Biochemist: How does the starting nanobody sit on its target, a bacterial HicB-like antitoxin domain?

Target: MPVKGFERSPLDVLMSCEEGKFYAHCLPFDLLAEGETEKEARIRLAEMIFEYIRFYLEKNMEQFIFRPAPIKYWEILRAVREKKHFIPSLPVGLLEVSSANRVQAYLNPVNAPACA

Starting nanobody, numbered sequentially: QVQLVESGGGLVQAGGSLRLSCAASGFTFSSNPMHWYRQAPGKEREWVAAIDWSGGSTHYADSVKGRFTISRDNAKNTVYLQMNSLKPEDTAVYYCNVVLYTRRGSMIEYWGQGTQVTVSS

Here is the predicted structure of the unmutated complex.
């Protein structure tokens, strides 16, 4: 029986590119994936997050899942979004997803400045 | 390259104490949980303790809870294992471990070469 639900807190993902490669950086977990396209990078990130979550859940260490990226990346996010103070939290329901594809619903992509 | 170097092992009498250290390099230490494992002769490697990136959360195997304390110093890129009330059953090679993720999504575990702890009765 569910107790009380909380509003979802999406995972902020900083999207960027450099030298023809695309990057997806999950800031609450400090996981970075690259791809030949933006979509490929996001898909690889979702797969990585799924495996990351499963790894810690299998060890009963869910309190270790939150692992924020270095502050400089959060500063880029803040600059793009203007003045949103982020307090990282684990989204409700993320621990119960059954596939990497479902993880994508929790991603909140934000584009870094200037990308070819 | 990732490098983990354990130290502080030795011979100690039952009931004694030792403090192990693991110096880390080649990755962002302050962003990653760290683990201690041990392996006794003829046995499989077993997990002992974990500490989150900040040091705010710790987790222990039942066999060592209350006797061992994991800690870290992010300024020195070092994780520690304080072992008190040592028993002969704690005799093992102790390993430091970190799990990292490649940009292509693979999970890779890295291990040090270990430090021997021998507890005599």
């Amino acid at each position: 029986m569910p107790v009380k639900g909380f509003e979802r807190s999406p995972l902020d993902v900083l999207m960027s590119c450099e030298e023809g490669k695309f990057y997806a950086h999950c800031l609450p977990f400090d996981l970075l994936a690259e791809g030949e396209t933006e979509k490929e990078a996001r898909i690889r990130l979702a797969e990585m997050i799924f495996e990351y979550i499963r790894f810690y859940l299998e060890k009963n260490m869910e309190q270790f899942i939150f692992r924020p990226a270095p502050i400089k990346y959060w500063e880029i996010l803040r600059a793009v979004r203007e003045k949103k103070h982020f307090i990282p939290s684990l989204p409700v329901g993320l621990l119960e997803v059954s596939s990497a594809n479902r993880v994508q619903a929790y991603l909140n992509p934000v584009n870094a400045p200037a990308c070819a | 390259q990732v490098q983990l170097v354990e130290s502080g092992g030795g011979l100690v009498q039952a009931g004694g104490s030792l403090r192990l250290s693991c110096a880390a390099s080649g990755f962002t230490f302050s962003s990653n949980p760290m683990h201690w494992y041990r392996q006794a002769p003829g046995k499989e490697r077993e997990w002992v303790a974990a500490i989150d990136w900040s040091g705010g959360s710790t987790h222990y195997a039942d066999s060592v809870k209350g006797r061992f304390t994991i800690s870290r110093d992010n300024a020195k890129n070092t994780v520690y294992l304080q072992m008190n009330s040592l028993k002969p059953e704690d005799t093992a090679v102790y390993y430091c471990n970190v799990v990292l993720y490649t940009r292509r999504g693979s999970m890779i575990e890295y291990w040090g070469q270990g430090t021997q702890v021998t507890v005599s009765s």

Structural biologist: CDR1, CDR2 and framework Trp47 cover the target's Met61 to Pro68 stretch. CDR3 lies against the target's helical Met48, Tyr52 and Phe55 and pairs backbones with its strand at Glu34. All structures and binding outcomes here come from computation rather than measurement.

Biochemist: The first step is Ser106Gly + Met107Phe, in CDR3.

Structural biologist: Ser106 has no lasting contact, and Met107 rests on the target's Phe55. The variant ranks worse. It has no reliable pose, so the cause is unclear, and the start remains the parent.

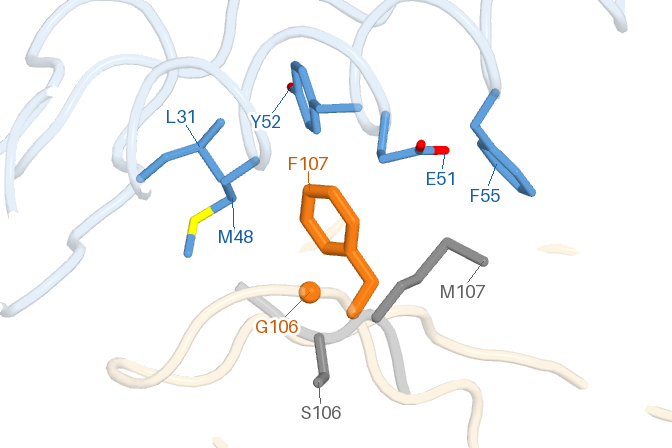
Ser106Gly + Met107Phe near target Phe55, with old side chains gray, new ones orange and target residues blue. In every panel, a dashed line is a polar contact in that particular model; the text counts only contacts that most of the models share.

Biochemist: What about Ser31Arg + Pro33Leu, in CDR1?

Structural biologist: Ser31's backbone hydrogen-bonds to target Arg67, and Pro33 lies on target Phe64. The ranking is essentially unchanged, so the parent stays. Arg31 forms a salt bridge with target Asp30 and Leu33 reaches target Tyr56, but the binder's Ala50 and His59 leave target Met61, perhaps cancelling the gains.

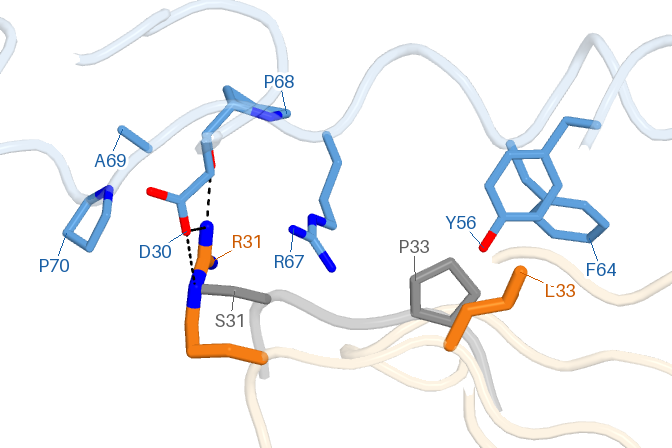
Ser31Arg + Pro33Leu with target Asp30, Tyr56 and Phe64.

Biochemist: And Tyr101Phe + Met107Arg?

Structural biologist: Tyr101 sits against the target's Leu31, Met48 and Tyr52, and Met107 against its Phe55. This is a better predicted binder and becomes the parent. Phe101 adds target Glu51, while Arg107 stays on Phe55. Dropping a hydroxyl may suit this largely nonpolar patch, and arginine can lie along an aromatic ring, but either mutation could be responsible.

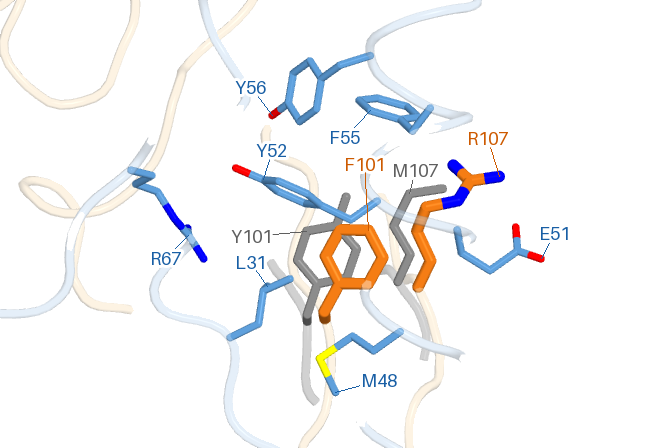
Tyr101Phe + Met107Arg with target Met48, Glu51, Tyr52 and Phe55.

Biochemist: Next is Pro33Ala + Glu109His.

Structural biologist: Pro33 contacts target Phe64, while Glu109 in CDR3 only grazes target Phe55. The pair ranks better and is carried forward. Ala33 keeps Phe64, and His109 settles against Phe55, plausibly because a ring suits an aromatic neighbor better than a carboxylate does.

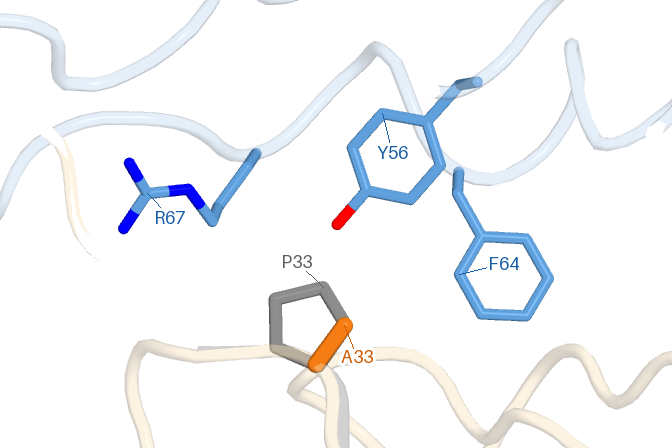
Pro33Ala with target Tyr56, Phe64 and Arg67.

Biochemist: What happens with Ser31Arg + Ser106Gly?

Structural biologist: Ser31 offers its backbone to target Arg67, and Ser106 has no steady partner. The result is a better predicted binder, our new parent. Arg31 keeps that bond, despite Arg67's like charge, and adds a salt bridge to target Asp30 and a hydrogen bond to target Pro68's backbone. Gly106 still has no partner, but Phe101 trades target Leu31 for Phe55, so the loop may resettle. Both mutations appeared earlier without a gain, so context seems to matter.

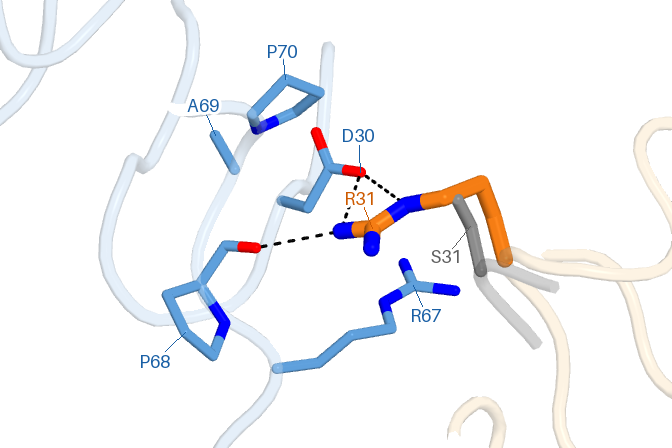
Ser31Arg with target Asp30, Arg67 and Pro68.

Biochemist: Then Ser57Arg + Phe101Leu?

Structural biologist: Ser57 in CDR2 touches the target's Gln63 and Phe64, and Phe101 its Met48, Glu51, Tyr52 and Phe55. This ranks far worse. Arg57 loses Phe64, Leu101 regains Leu31 but loses Glu51 and Phe55, and the binder's Arg104 loses its salt bridge to target Glu34. Leucine may cover the helix less well than a ring.

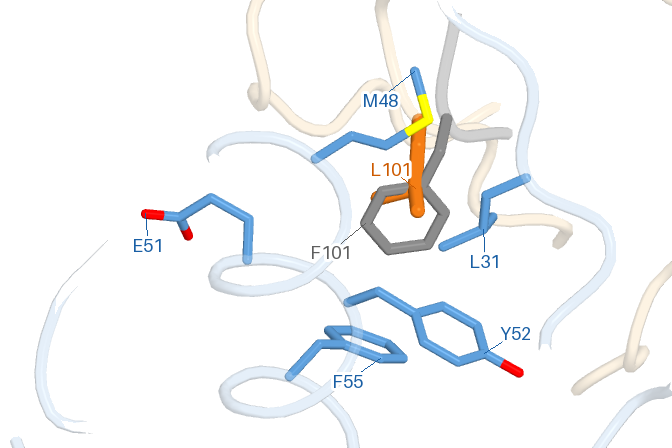
Phe101Leu with target Leu31, Met48, Tyr52 and Phe55.

Biochemist: How about Asp52Pro + Thr58Asp, in CDR2?

Structural biologist: Asp52 leans on target Phe64, and Thr58 brushes that residue and target Gln63. Together they give a much poorer predicted binder. Pro52 keeps Phe64 and Asp58 still skims Gln63, but the binder's Ser57 slips off Phe64. Proline might distort the loop, though the contacts explain little.

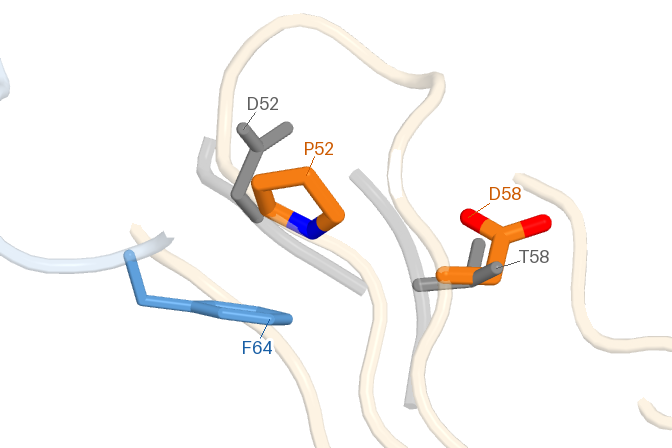
Asp52Pro + Thr58Asp with target Phe64.

Biochemist: And Ala50Ser + Ser57Pro?

Structural biologist: Ala50 nestles against the target's Met61 and Phe64, and Ser57 against its Gln63 and Phe64. The variant ranks much worse. No dependable pose emerges; a hydroxyl in a greasy spot or a proline-constrained backbone could be the cause.

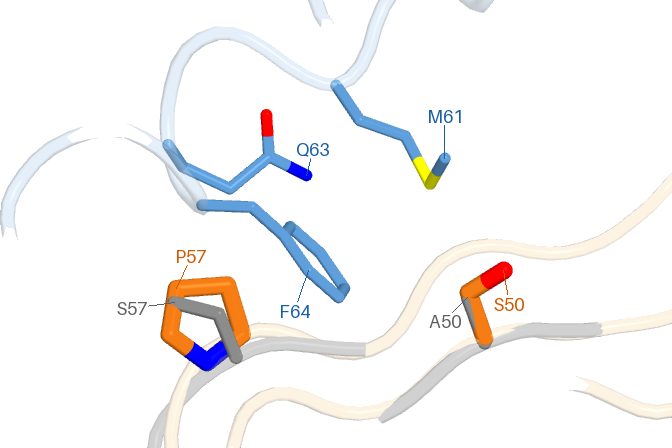
Ala50Ser + Ser57Pro laid onto the parent's pose, with target Met61, Gln63 and Phe64.

Biochemist: What does Thr58Asn + Phe101Tyr do?

Structural biologist: Thr58 is at the fringe of target Gln63 and Phe64, and Phe101 lies along the target's helix. The pair is a far poorer predicted binder. Asn58 has no steady contact, Tyr101 leaves the helix and merely grazes target Asp30, and framework Tyr37 loses its hydrogen bond to target Lys59. Tyrosine fitted at the start, so its hydroxyl alone seems an incomplete explanation.

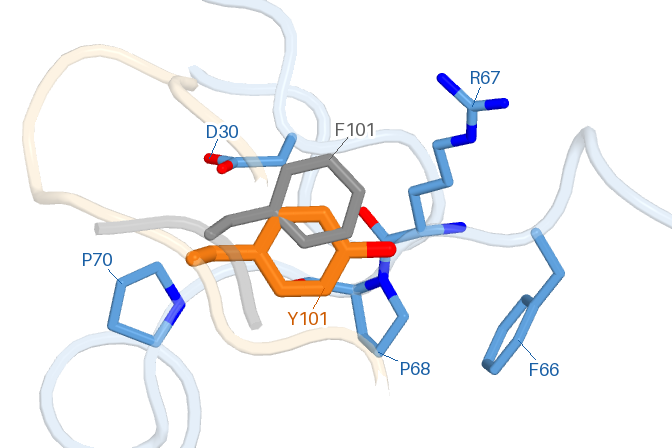
Phe101Tyr, with the parent laid onto the new pose, near target Asp30 and Arg67.

Biochemist: Next, Ala33Met + Thr58Val.

Structural biologist: The binder's Ala33 rests on target Phe64, which Thr58 hardly touches. This ranks far below the parent. Met33 extends to target Tyr56 and Val58 stays marginal, while the binder's Ala50 loses Phe64. The longer side chain may displace its neighbor.

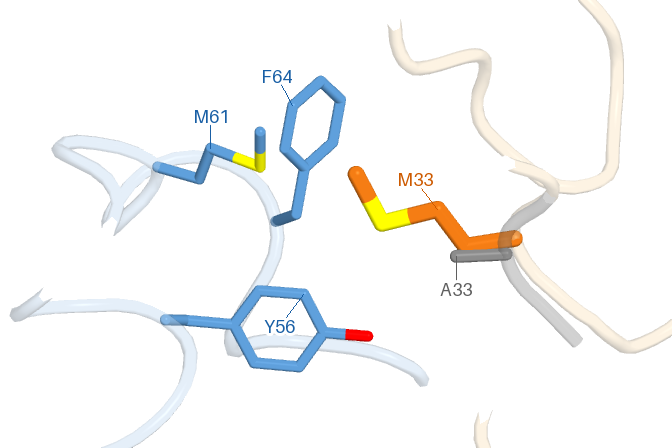
Ala33Met with target Tyr56, Met61 and Phe64.

Biochemist: And Ala50Ile + Trp53Arg?

Structural biologist: Ala50 meets the target's Met61 and Phe64, and Trp53 covers its Arg67 and Pro68. Predicted binding is much poorer. Ile50 keeps its partners and Arg53 hydrogen-bonds to Pro68's backbone, but the binder's Ala33 loses Phe64 and its Arg31 loses the bond to Arg67. Crowding at 50 or extra positive charge beside Arg67 could explain it.

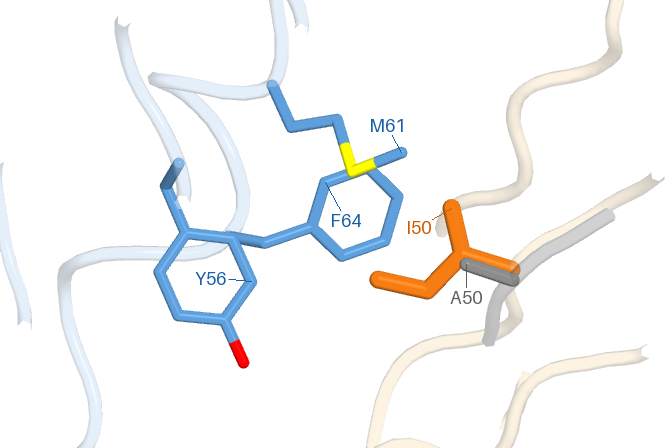
Ala50Ile with target Tyr56, Met61 and Phe64.

Biochemist: What of Ala50Phe + Phe101Val?

Structural biologist: Ala50 sits by target Met61 and Phe64, and Phe101 spans the helix from target Met48 to Phe55. It ranks far worse. Without a trustworthy pose, I can only suspect too much bulk at 50 and too little at 101.

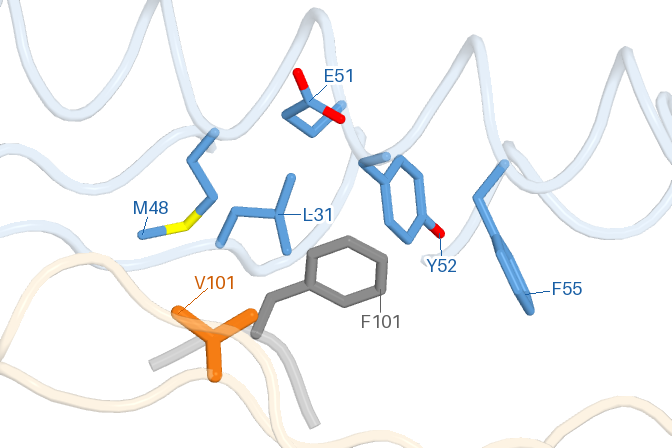
Phe101Val laid onto the parent's pose, with target Met48, Tyr52 and Phe55.

Biochemist: Then Ala33Ile + Ser57Val?

Structural biologist: The binder's Ala33 and Ser57 both touch target Phe64, and Ser57 also touches target Gln63. This is a much poorer predicted binder. Those contacts survive, Ile33 adds target Tyr56 and Trp53 adds target Phe66, while Arg103 loses the target's Ala33. The contacts don't account for so large a drop.

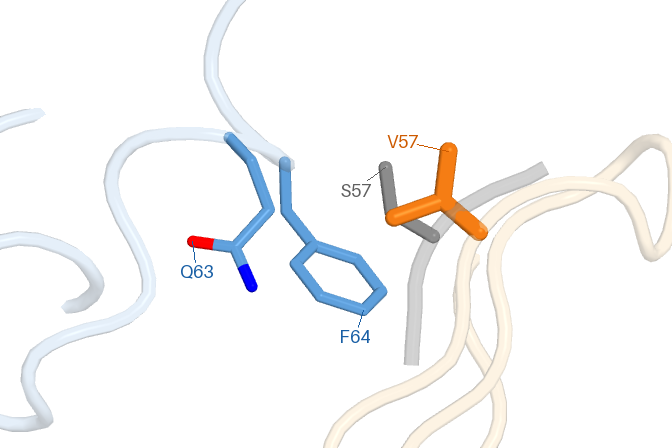
Ser57Val with target Gln63 and Phe64.

Biochemist: How does Arg31Met + His35Met fare?

Structural biologist: Arg31 engages the target's Asp30, Arg67 and Pro68, and His35 in CDR1 contacts its Met61. The variant ranks worse. Met31 retains only the backbone bond to Arg67. Met35 keeps Met61 and gains target Phe55, which Phe101 loses. The missing salt bridge probably contributes.

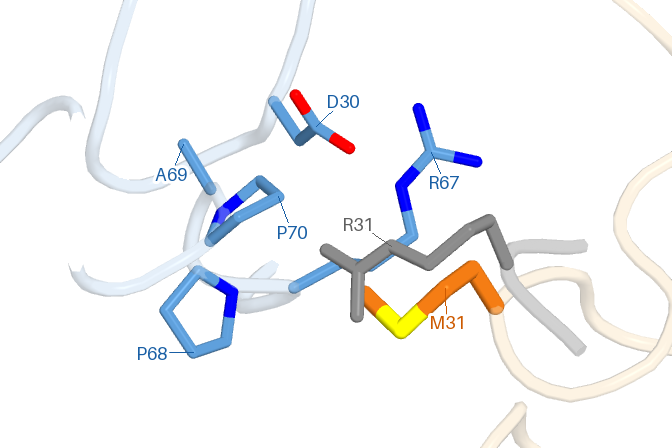
Arg31Met with target Asp30, Arg67 and Pro68.

Biochemist: And Arg31Lys + Asp52Thr?

Structural biologist: Arg31 pairs with target Asp30, and Asp52 touches target Phe64. The outcome is a poorer predicted binder. Lys31 keeps the Arg67 bond and touches target Pro70, but misses Asp30 and Pro68. Thr52 holds Phe64, though Ser57 loses it and Phe101 loses target Phe55. Charge alone apparently cannot replace arginine's branched hydrogen-bonding tip.

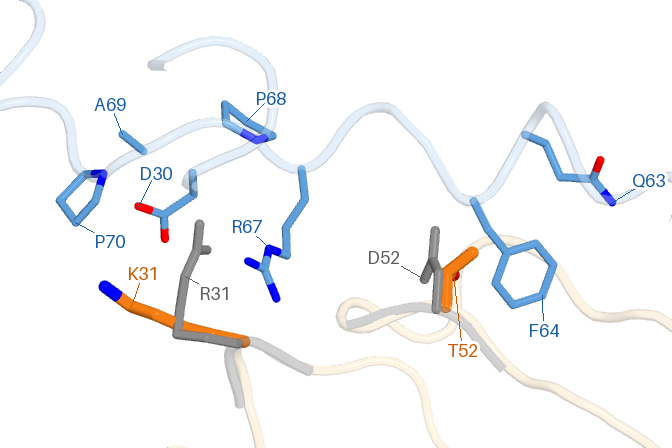
Arg31Lys + Asp52Thr with target Asp30, Phe64 and Pro70.

Biochemist: What about Phe101Val + Thr102Ile?

Structural biologist: Phe101 lies on the target's helix, where Thr102 just brushes Met48. The pair ranks much worse. Its placement is uncertain, as with the earlier Val101 variant, suggesting valine is too small, though it never appears alone.

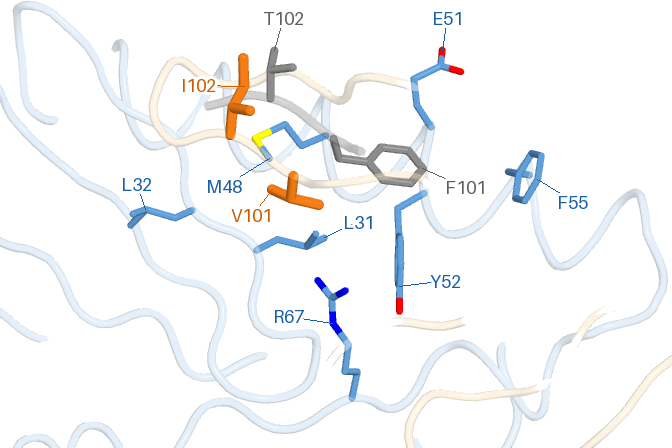
Phe101Val + Thr102Ile with target Met48, Tyr52 and Phe55.

Biochemist: And Asp52Phe + Arg103Phe?

Structural biologist: Asp52 contacts target Phe64. Arg103 runs along the target's Leu32 to Glu34, holding Glu34 by a backbone hydrogen bond and a salt bridge. This is a far poorer predicted binder. No convincing pose forms; phenylalanine cannot make that salt bridge, and may also crowd position 52.

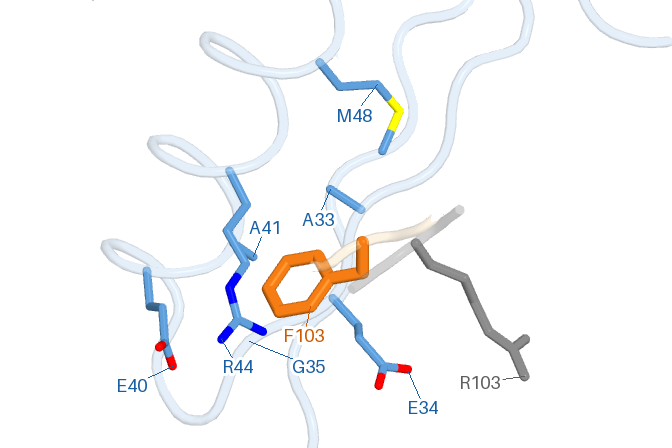
Arg103Phe laid onto the parent's pose, with target Ala33, Glu34 and Arg44.

Biochemist: What comes of Ile51Trp + Val99Ala?

Structural biologist: Ile51 in CDR2 hardly reaches target Phe64, and Val99 in CDR3 presses on target Phe55. The variant ranks far worse. The pose is unresolved. Position 51 usually faces the nanobody's core, where tryptophan may not fit, and alanine offers Phe55 less surface.

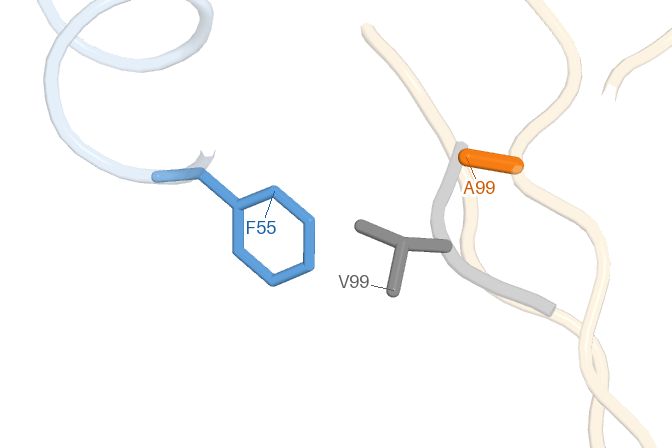
Val99Ala with target Phe55.

Biochemist: Which design is best overall?

Structural biologist: The parent from step five, carrying Ser31Arg + Pro33Ala + Tyr101Phe + Ser106Gly + Met107Arg + Glu109His. It is a far better predicted binder than the start, with moderate confidence in its interface.

Final nanobody: QVQLVESGGGLVQAGGSLRLSCAASGFTFSRNAMHWYRQAPGKEREWVAAIDWSGGSTHYADSVKGRFTISRDNAKNTVYLQMNSLKPEDTAVYYCNVVLFTRRGGRIHYWGQGTQVTVSS

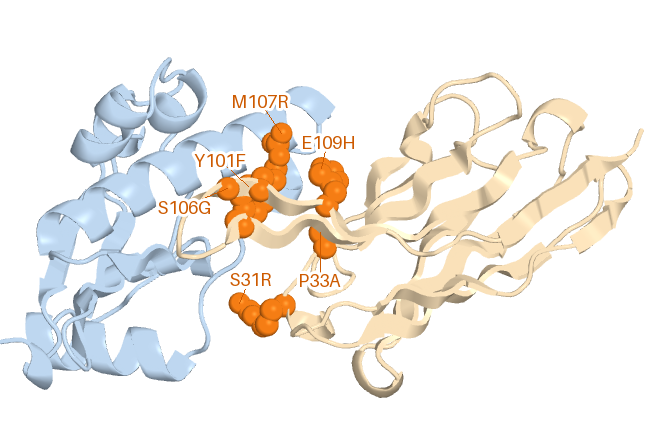
The final complex, with the target pale blue, the binder pale orange and side chains differing from the start as orange spheres.

Biochemist: So what does this target want?

Structural biologist: Mutations came in pairs, so individual preferences are inferences. The predictions favor phenylalanine at binder position 101 on the target's helix, with Val99, Arg107 and His109 around target Phe55. They favor arginine at 31 for target Asp30, and at 103 and 104 for target Glu34. Around target Met61 and Phe64, they favor the binder's small Ala33, Ala50, Asp52 and Ser57 alongside His35, Trp47 and His59, with Trp53 over target Arg67 and Pro68.

They disfavor smaller aliphatic residues at 101, prolines in CDR2, replacing Arg31 or Arg103, and added bulk around target Phe64, although Leu33 was tolerated in one pairing.